Redesigning a minibinder for a Pseudomonas oxidoreductase

The target is an SDR family NAD(P)-dependent oxidoreductase from Pseudomonas.

Target sequence: MTSTIAIITGAAQGIGAAIARRFVQEGCFVYVTDVNDVLGRATVTALGDRACYLHLDVRSEEDWQRVTTHVLEAHGRLDVVVNNAGITGFEQGAAQHDPEHA

Starting binder: RRLIPVFNVADRIPREGETATINPTYTDENGKLRVKRVTVTFRYDDGNLYATFALDDGEEEEYPVKASTDADGVVLLPFSR

Every structure and outcome here reflects a computational prediction of the interface, with nothing measured in a lab.

Problem: In round 1, the binder's Phe7 rests against the target's Val80 and Val82, while its Asn8 hydrogen-bonds to Asn83 and touches Ile87. Make a call on Phe7 to Met with Asn8 to Met: keep, cut, or indifferent?

Solution: Keep; predicted binding improves greatly, making this the baseline. Met7 retains Val82 and the backbone hydrogen bonds to the target's Val81 and Asn83, while Met8 reaches Phe90. Flexible, greasy side chains may suit this nonpolar stretch, though neither mutation can claim the credit alone.

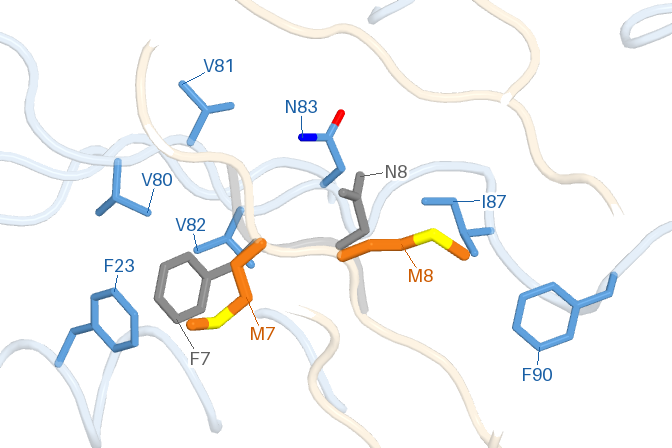
Phe7 to Met and Asn8 to Met near the target's Val82, Asn83 and Phe90, with old side chains gray, new ones orange and target residues blue. In every panel, a dashed line is a polar contact in that particular model; the description keeps to bonds found in a majority of the models.

Problem: The binder's Val6 grazes the target's Val81 and Asn83, and its Ala10 and Glu18 touch Phe90. How does Val6 to Leu, Ala10 to Val and Glu18 to Asp compare with the baseline?

Solution: It is predicted to outperform the baseline, and replaces it. All three positions keep their partners and a few contacts elsewhere fade, so the contacts don't explain the gain.

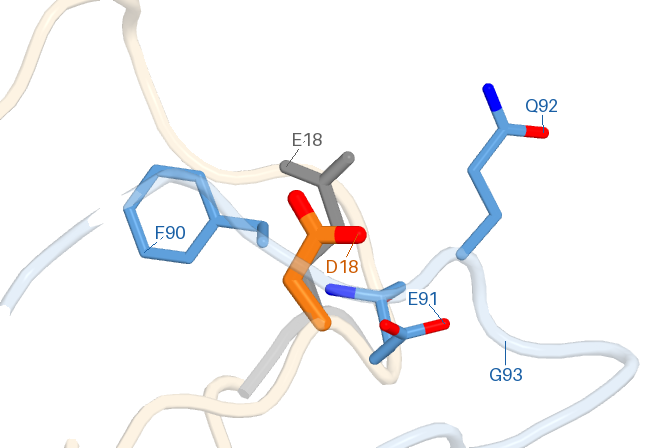
Glu18 to Asp beside the target's Phe90 and Gln92.

Problem: The binder's Leu6 only brushes the target's Val81 and Asn83. Is the Leu6 to Tyr variant a stronger binder?

Solution: No, it is predicted to be far weaker. Tyr6 presses against both and hydrogen-bonds to Asn83, but the binder's Asn23 loses its backbone hydrogen bond to that residue and Met8 leaves the target's Ile87. The ring may crowd its neighbors.

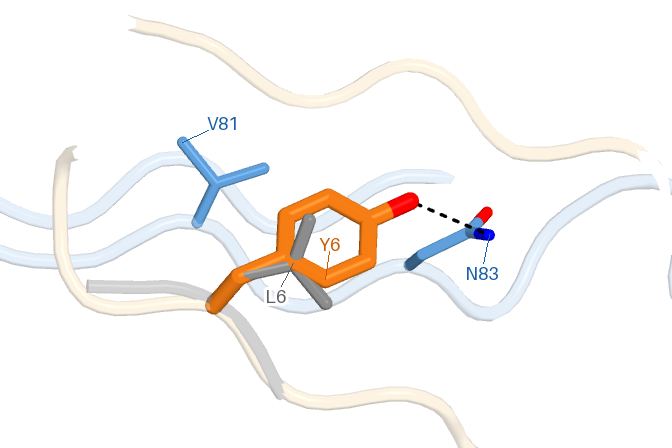
Leu6 to Tyr against the target's Val81 and Asn83.

Problem: The binder's Met8 now lies against the target's Ile87, and its Arg37 against Arg59. Is binding worse or better with Met8 to Trp and Arg37 to Lys?

Solution: Much worse, the prediction says. Trp8 trades Ile87 for Asn83 and Phe90, Lys37 finds no lasting partner, and the binder's Asn23 loses its hydrogen bond to the target's Val58. Either the bulky ring or the lost arginine could be responsible.

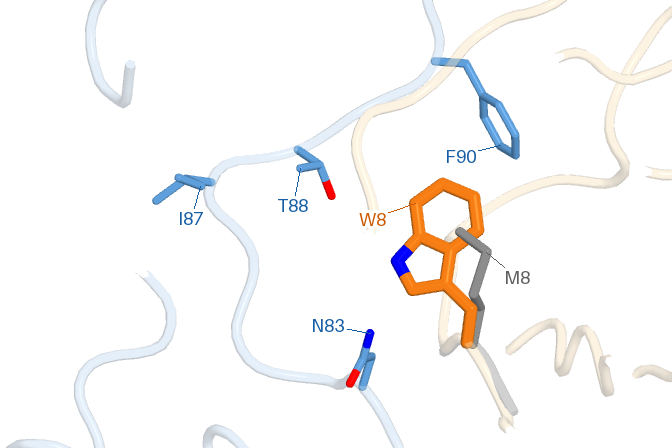
Met8 to Trp among the target's Asn83, Ile87 and Phe90.

Problem: The binder's Val9 touches the target's Ile19 and Asn84 and pairs backbones with Asn83, while its Val10 and Pro14 meet Phe90. Is binding lower or higher after Val9 to Leu, Val10 to Ala and Pro14 to Ile?

Solution: Predicted binding is far lower, and the variant cannot be placed reliably on the target. Leucine may fit poorly at position 9, or the loop may need proline's stiffness, but the effects can't be separated.

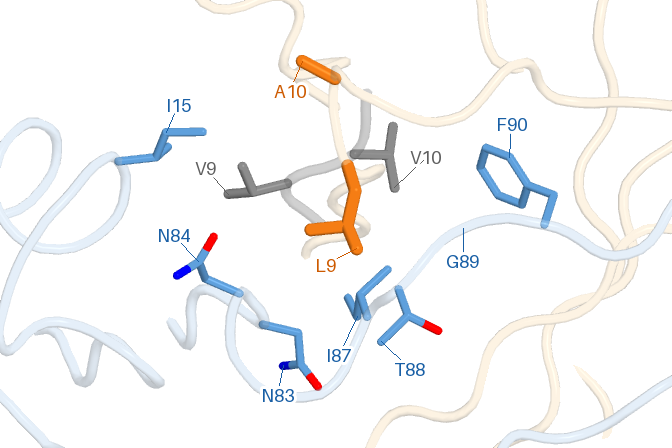
Val9 to Leu and Val10 to Ala, overlaid on the earlier design's pose, near the target's Asn84 and Phe90.

Problem: The binder's Leu33 nestles against the target's Thr68, Leu72 and Leu78, and its Val74 against Ile15. Leu33 to Lys with Val74 to His: keep, cut, or indifferent?

Solution: Cut; predicted binding worsens sharply, and the binder's position becomes uncertain. Both mutations bring polar groups to largely greasy surfaces, which probably offer little in exchange for shedding water.

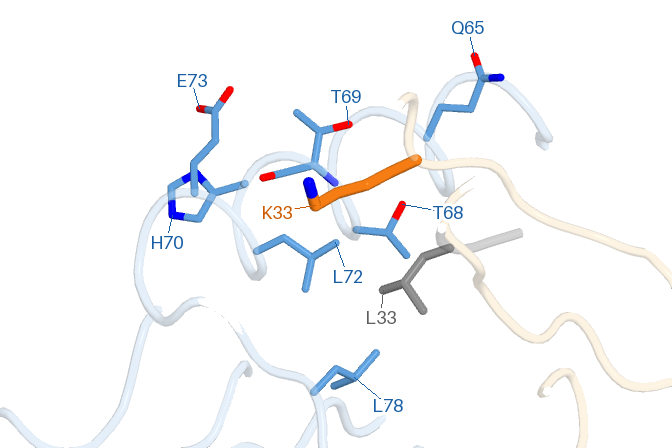
Leu33 to Lys, overlaid on the earlier design's pose, near the target's Thr68, Leu72 and Leu78.

Problem: The binder's Ala20 touches the target's Phe90, which its Leu77 just grazes. Its Asn23 meets Trp64 and hydrogen-bonds to Val58 and Asn83. How does Ala20 to Gln, Asn23 to Gln and Leu77 to Phe measure up?

Solution: It probably underperforms the baseline by a wide margin, and no dependable binding arrangement emerges. All three side chains grow, so crowding is plausible, perhaps around Phe90.

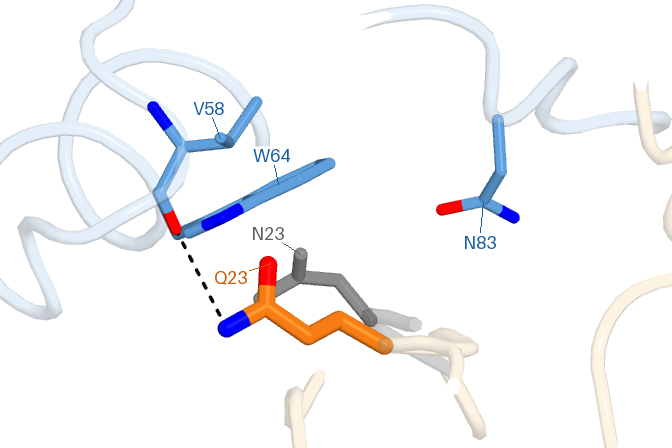
Asn23 to Gln near the target's Val58, Trp64 and Asn83.

Problem: The binder's Asn23 hydrogen-bonds to the backbone of the target's Val58, and its Val74 touches Ile15. Does Asn23 to Phe with Val74 to Asp make a stronger binder?

Solution: No, a weaker one is predicted. Phe23 swaps that bond for nonpolar contact with Val58, keeping Trp64 and its backbone bond to Asn83. Asp74 still meets Ile15, where a charge is probably unwelcome, though this round can't assign blame.

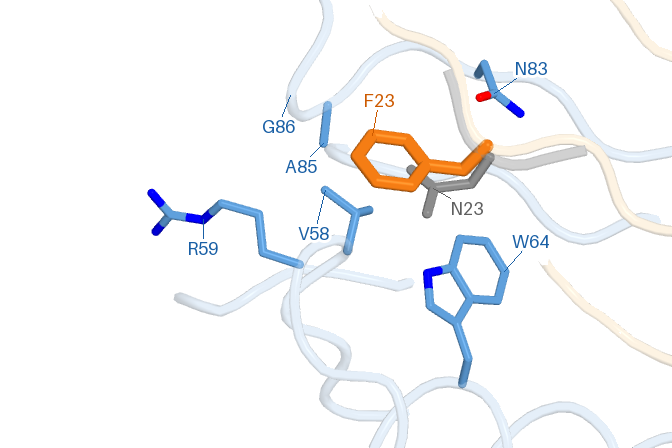
Asn23 to Phe beside the target's Val58, Trp64 and Asn83.

Problem: The binder's Leu6 skims the target's Val81 and Asn83, its Arg15 skims Gln92, and its Val35 rests on Trp64. Is binding worse or better with Leu6 to Met, Arg15 to Leu and Val35 to Ile?

Solution: Far worse, as modelled. Met6 remains peripheral, Leu15 has no consistent partner, Ile35 adds Thr68, and the binder's Pro5 leaves the target's Asp79. These modest shifts don't explain so large a drop.

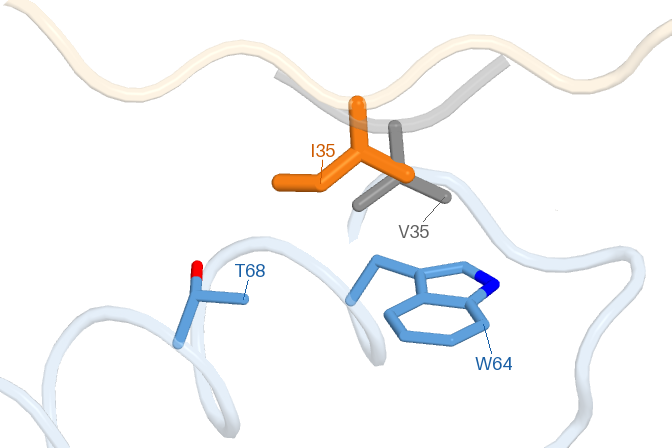
Val35 to Ile against the target's Trp64 and Thr68.

Problem: The binder's Pro5 touches the target's Asp79 and forms a backbone hydrogen bond with Val81. Is binding lower or higher after Pro5 to Arg?

Solution: Higher in the prediction, so this becomes the baseline. Arg5 keeps the backbone bond and leans on Val80 instead, with no salt bridge to Asp79 evident. Proline suits strands poorly, so replacing it may ease the pairing.

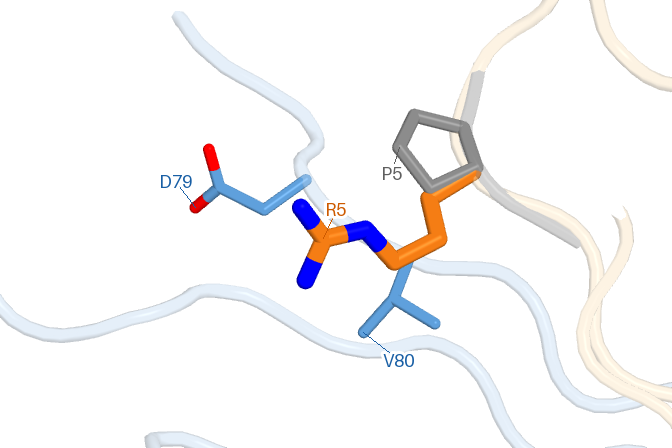
Pro5 to Arg near the target's Asp79 and Val80.

Problem: The binder's Asn23 still engages the target's Val58, Trp64 and Asn83. What is the call on Asn23 to Phe alone: keep, cut, or indifferent?

Solution: Indifferent; predicted binding is flat, and the baseline stays. The ring's contact with Val58 and Trp64 may offset the lost hydrogen bond and the binder's Arg37 leaving the target's Arg59. This points to Asp74 as the liability in round 8.

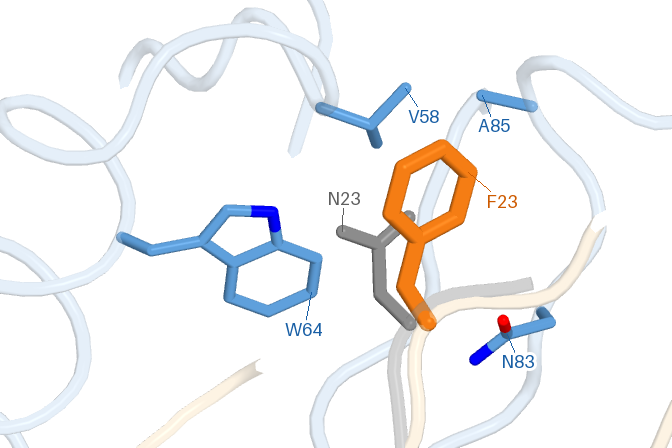
Asn23 to Phe near the target's Val58 and Trp64.

Problem: The binder's Leu6 lightly touches the target's Val81 and Asn83, as its Ile22 does Asn83 and Ile87. How does Leu6 to Tyr with Ile22 to Gln compare with the baseline?

Solution: It probably falls far short. Tyr6 sits against Val81 and Asn83, and Gln22 hydrogen-bonds to Asn83. However, the binder's Asn23 loses its bonds to Val58 and Asn83, and its Asp18 loses one to the target's Gln92. The newcomers may be displacing better interactions.

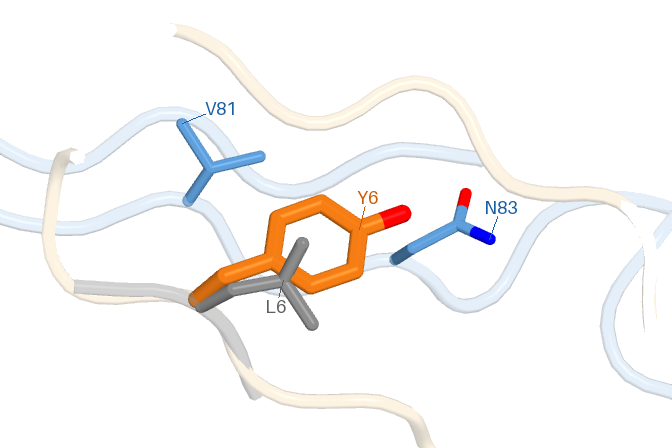
Leu6 to Tyr beside the target's Val81 and Asn83.

Problem: The binder's Ile22 grazes the target's Asn83 and Ile87, while its Phe42 and, faintly, Leu77 touch Phe90. Do Ile22 to Val, Phe42 to Tyr and Leu77 to Ile give a stronger binder?

Solution: No, it is expected to be weaker. Val22 settles against Asn83 without reaching Ile87, Tyr42 keeps Phe90, and Ile77 drifts out of contact. Thinner nonpolar cover around Ile87 and Phe90 is one possible cause.

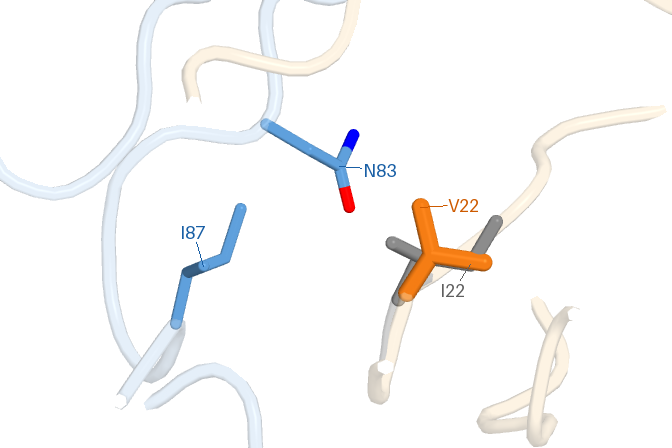
Ile22 to Val near the target's Asn83 and Ile87.

Problem: The binder's loop residues Arg12 and Pro14 both lie against the target's Phe90. Is binding worse or better with Arg12 to Asp and Pro14 to Val?

Solution: It is predicted to be much worse. Neither replacement holds on to the target. The binder's Asp18 also loses Phe90 and Gln92, and its Thr19 loses a hydrogen bond to Glu91. Arginine's long side chain and proline's rigid ring likely help cradle Phe90.

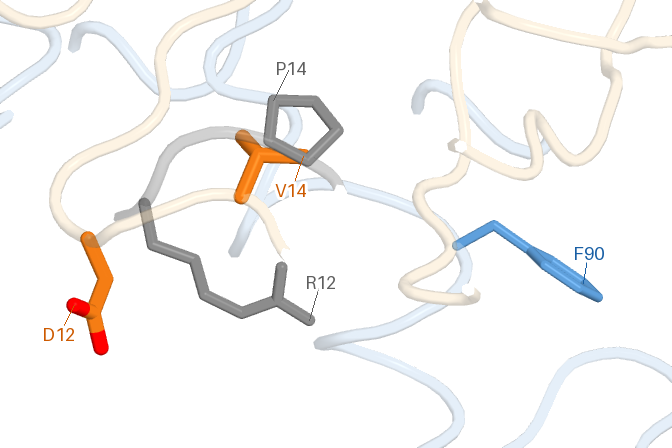
Arg12 to Asp and Pro14 to Val around the target's Phe90.

Problem: The binder's Ile4 touches the target's Leu78, Asp79 and Val80, its Asn23 engages Val58, Trp64 and Asn83, and its Thr25 brushes Leu78 and Val81. Is binding lower or higher after Ile4 to Val, Asn23 to Phe and Thr25 to Val?

Solution: Neither; predicted binding is essentially the same, and the baseline stays. Val4 adds Val81, Phe23 behaves as before, and Val25 meets Trp64 and Val81. Losing the binder's Asp18 bond to Gln92 and Arg37 contact with Arg59 may cancel any gain.

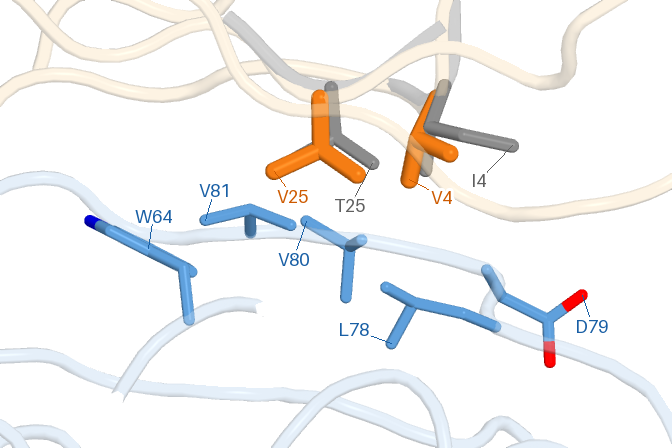
Ile4 to Val and Thr25 to Val near the target's Trp64, Leu78 and Val81.

Problem: The binder's Ile22 just reaches the target's Asn83 and Ile87. Ile22 to Gln on its own: keep, cut, or indifferent?

Solution: Cut; modelled binding worsens greatly. Gln22 hydrogen-bonds to Asn83 but leaves Ile87, and the binder's Asp18 and Thr19 lose bonds to the target's Gln92 and Glu91. Isoleucine may be supporting their shared strand more than its light contacts suggest.

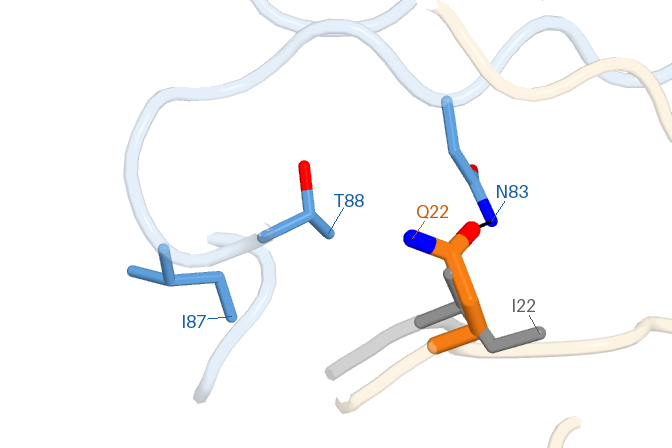
Ile22 to Gln beside the target's Asn83 and Ile87.

Problem: The binder's Leu6 still only skims the target's Val81 and Asn83. How does Leu6 to Tyr alone fare against the current baseline?

Solution: It probably underperforms by a long way. Tyr6 contacts both and hydrogen-bonds to Asn83, while the binder's Asp18 loses its bond to the target's Gln92. Every Tyr6 variant also breaks the binder's Asn23 backbone bond to Asn83, suggesting the ring is too bulky here.

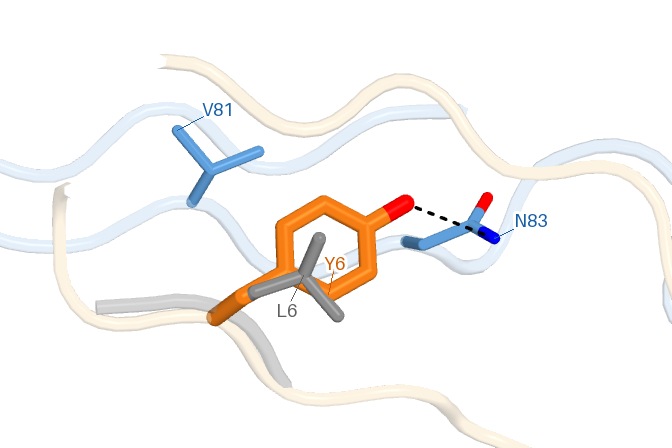
Leu6 to Tyr next to the target's Val81 and Asn83.

The best design is the one from round 10, with a confidently modelled interface and far better predicted binding than the start. It carries Pro5 to Arg, Val6 to Leu, Phe7 to Met, Asn8 to Met, Ala10 to Val and Glu18 to Asp.

Final binder: RRLIRLMMVVDRIPREGDTATINPTYTDENGKLRVKRVTVTFRYDDGNLYATFALDDGEEEEYPVKASTDADGVVLLPFSR

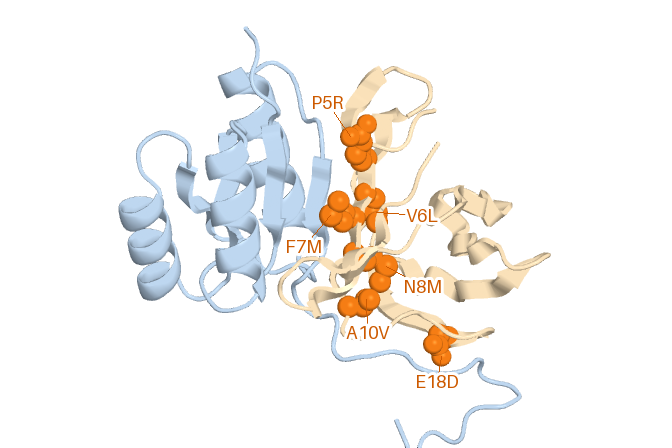
The final complex, with the target pale blue, the binder pale orange and the side chains that differ from the start as orange spheres.

The predictions favor a binder whose positions 5, 7 and 9 pair backbones with the target's Val81 and Asn83, with Arg over Pro at 5 and nonpolar side chains at 7 through 10. They favor surrounding the target's Phe90 with the binder's Val10, Arg12, Pro14, Asp18, Ala20 and Phe42, while Asp18 and Thr19 hydrogen-bond to the target's Gln92 and Glu91. Greasy side chains appear to suit binder positions 33, 35 and 74, facing the target's Leu72, Trp64 and Ile15 respectively, and position 23 accepts Asn or Phe.

The clearest things to avoid are Tyr at binder position 6 and Gln at 22, each of which gains a hydrogen bond to the target's Asn83 while costing bonds elsewhere. With less certainty, since these mutations came in groups, the predictions also disfavor polar residues at 33 and 74 and changes to the Arg12 and Pro14 loop.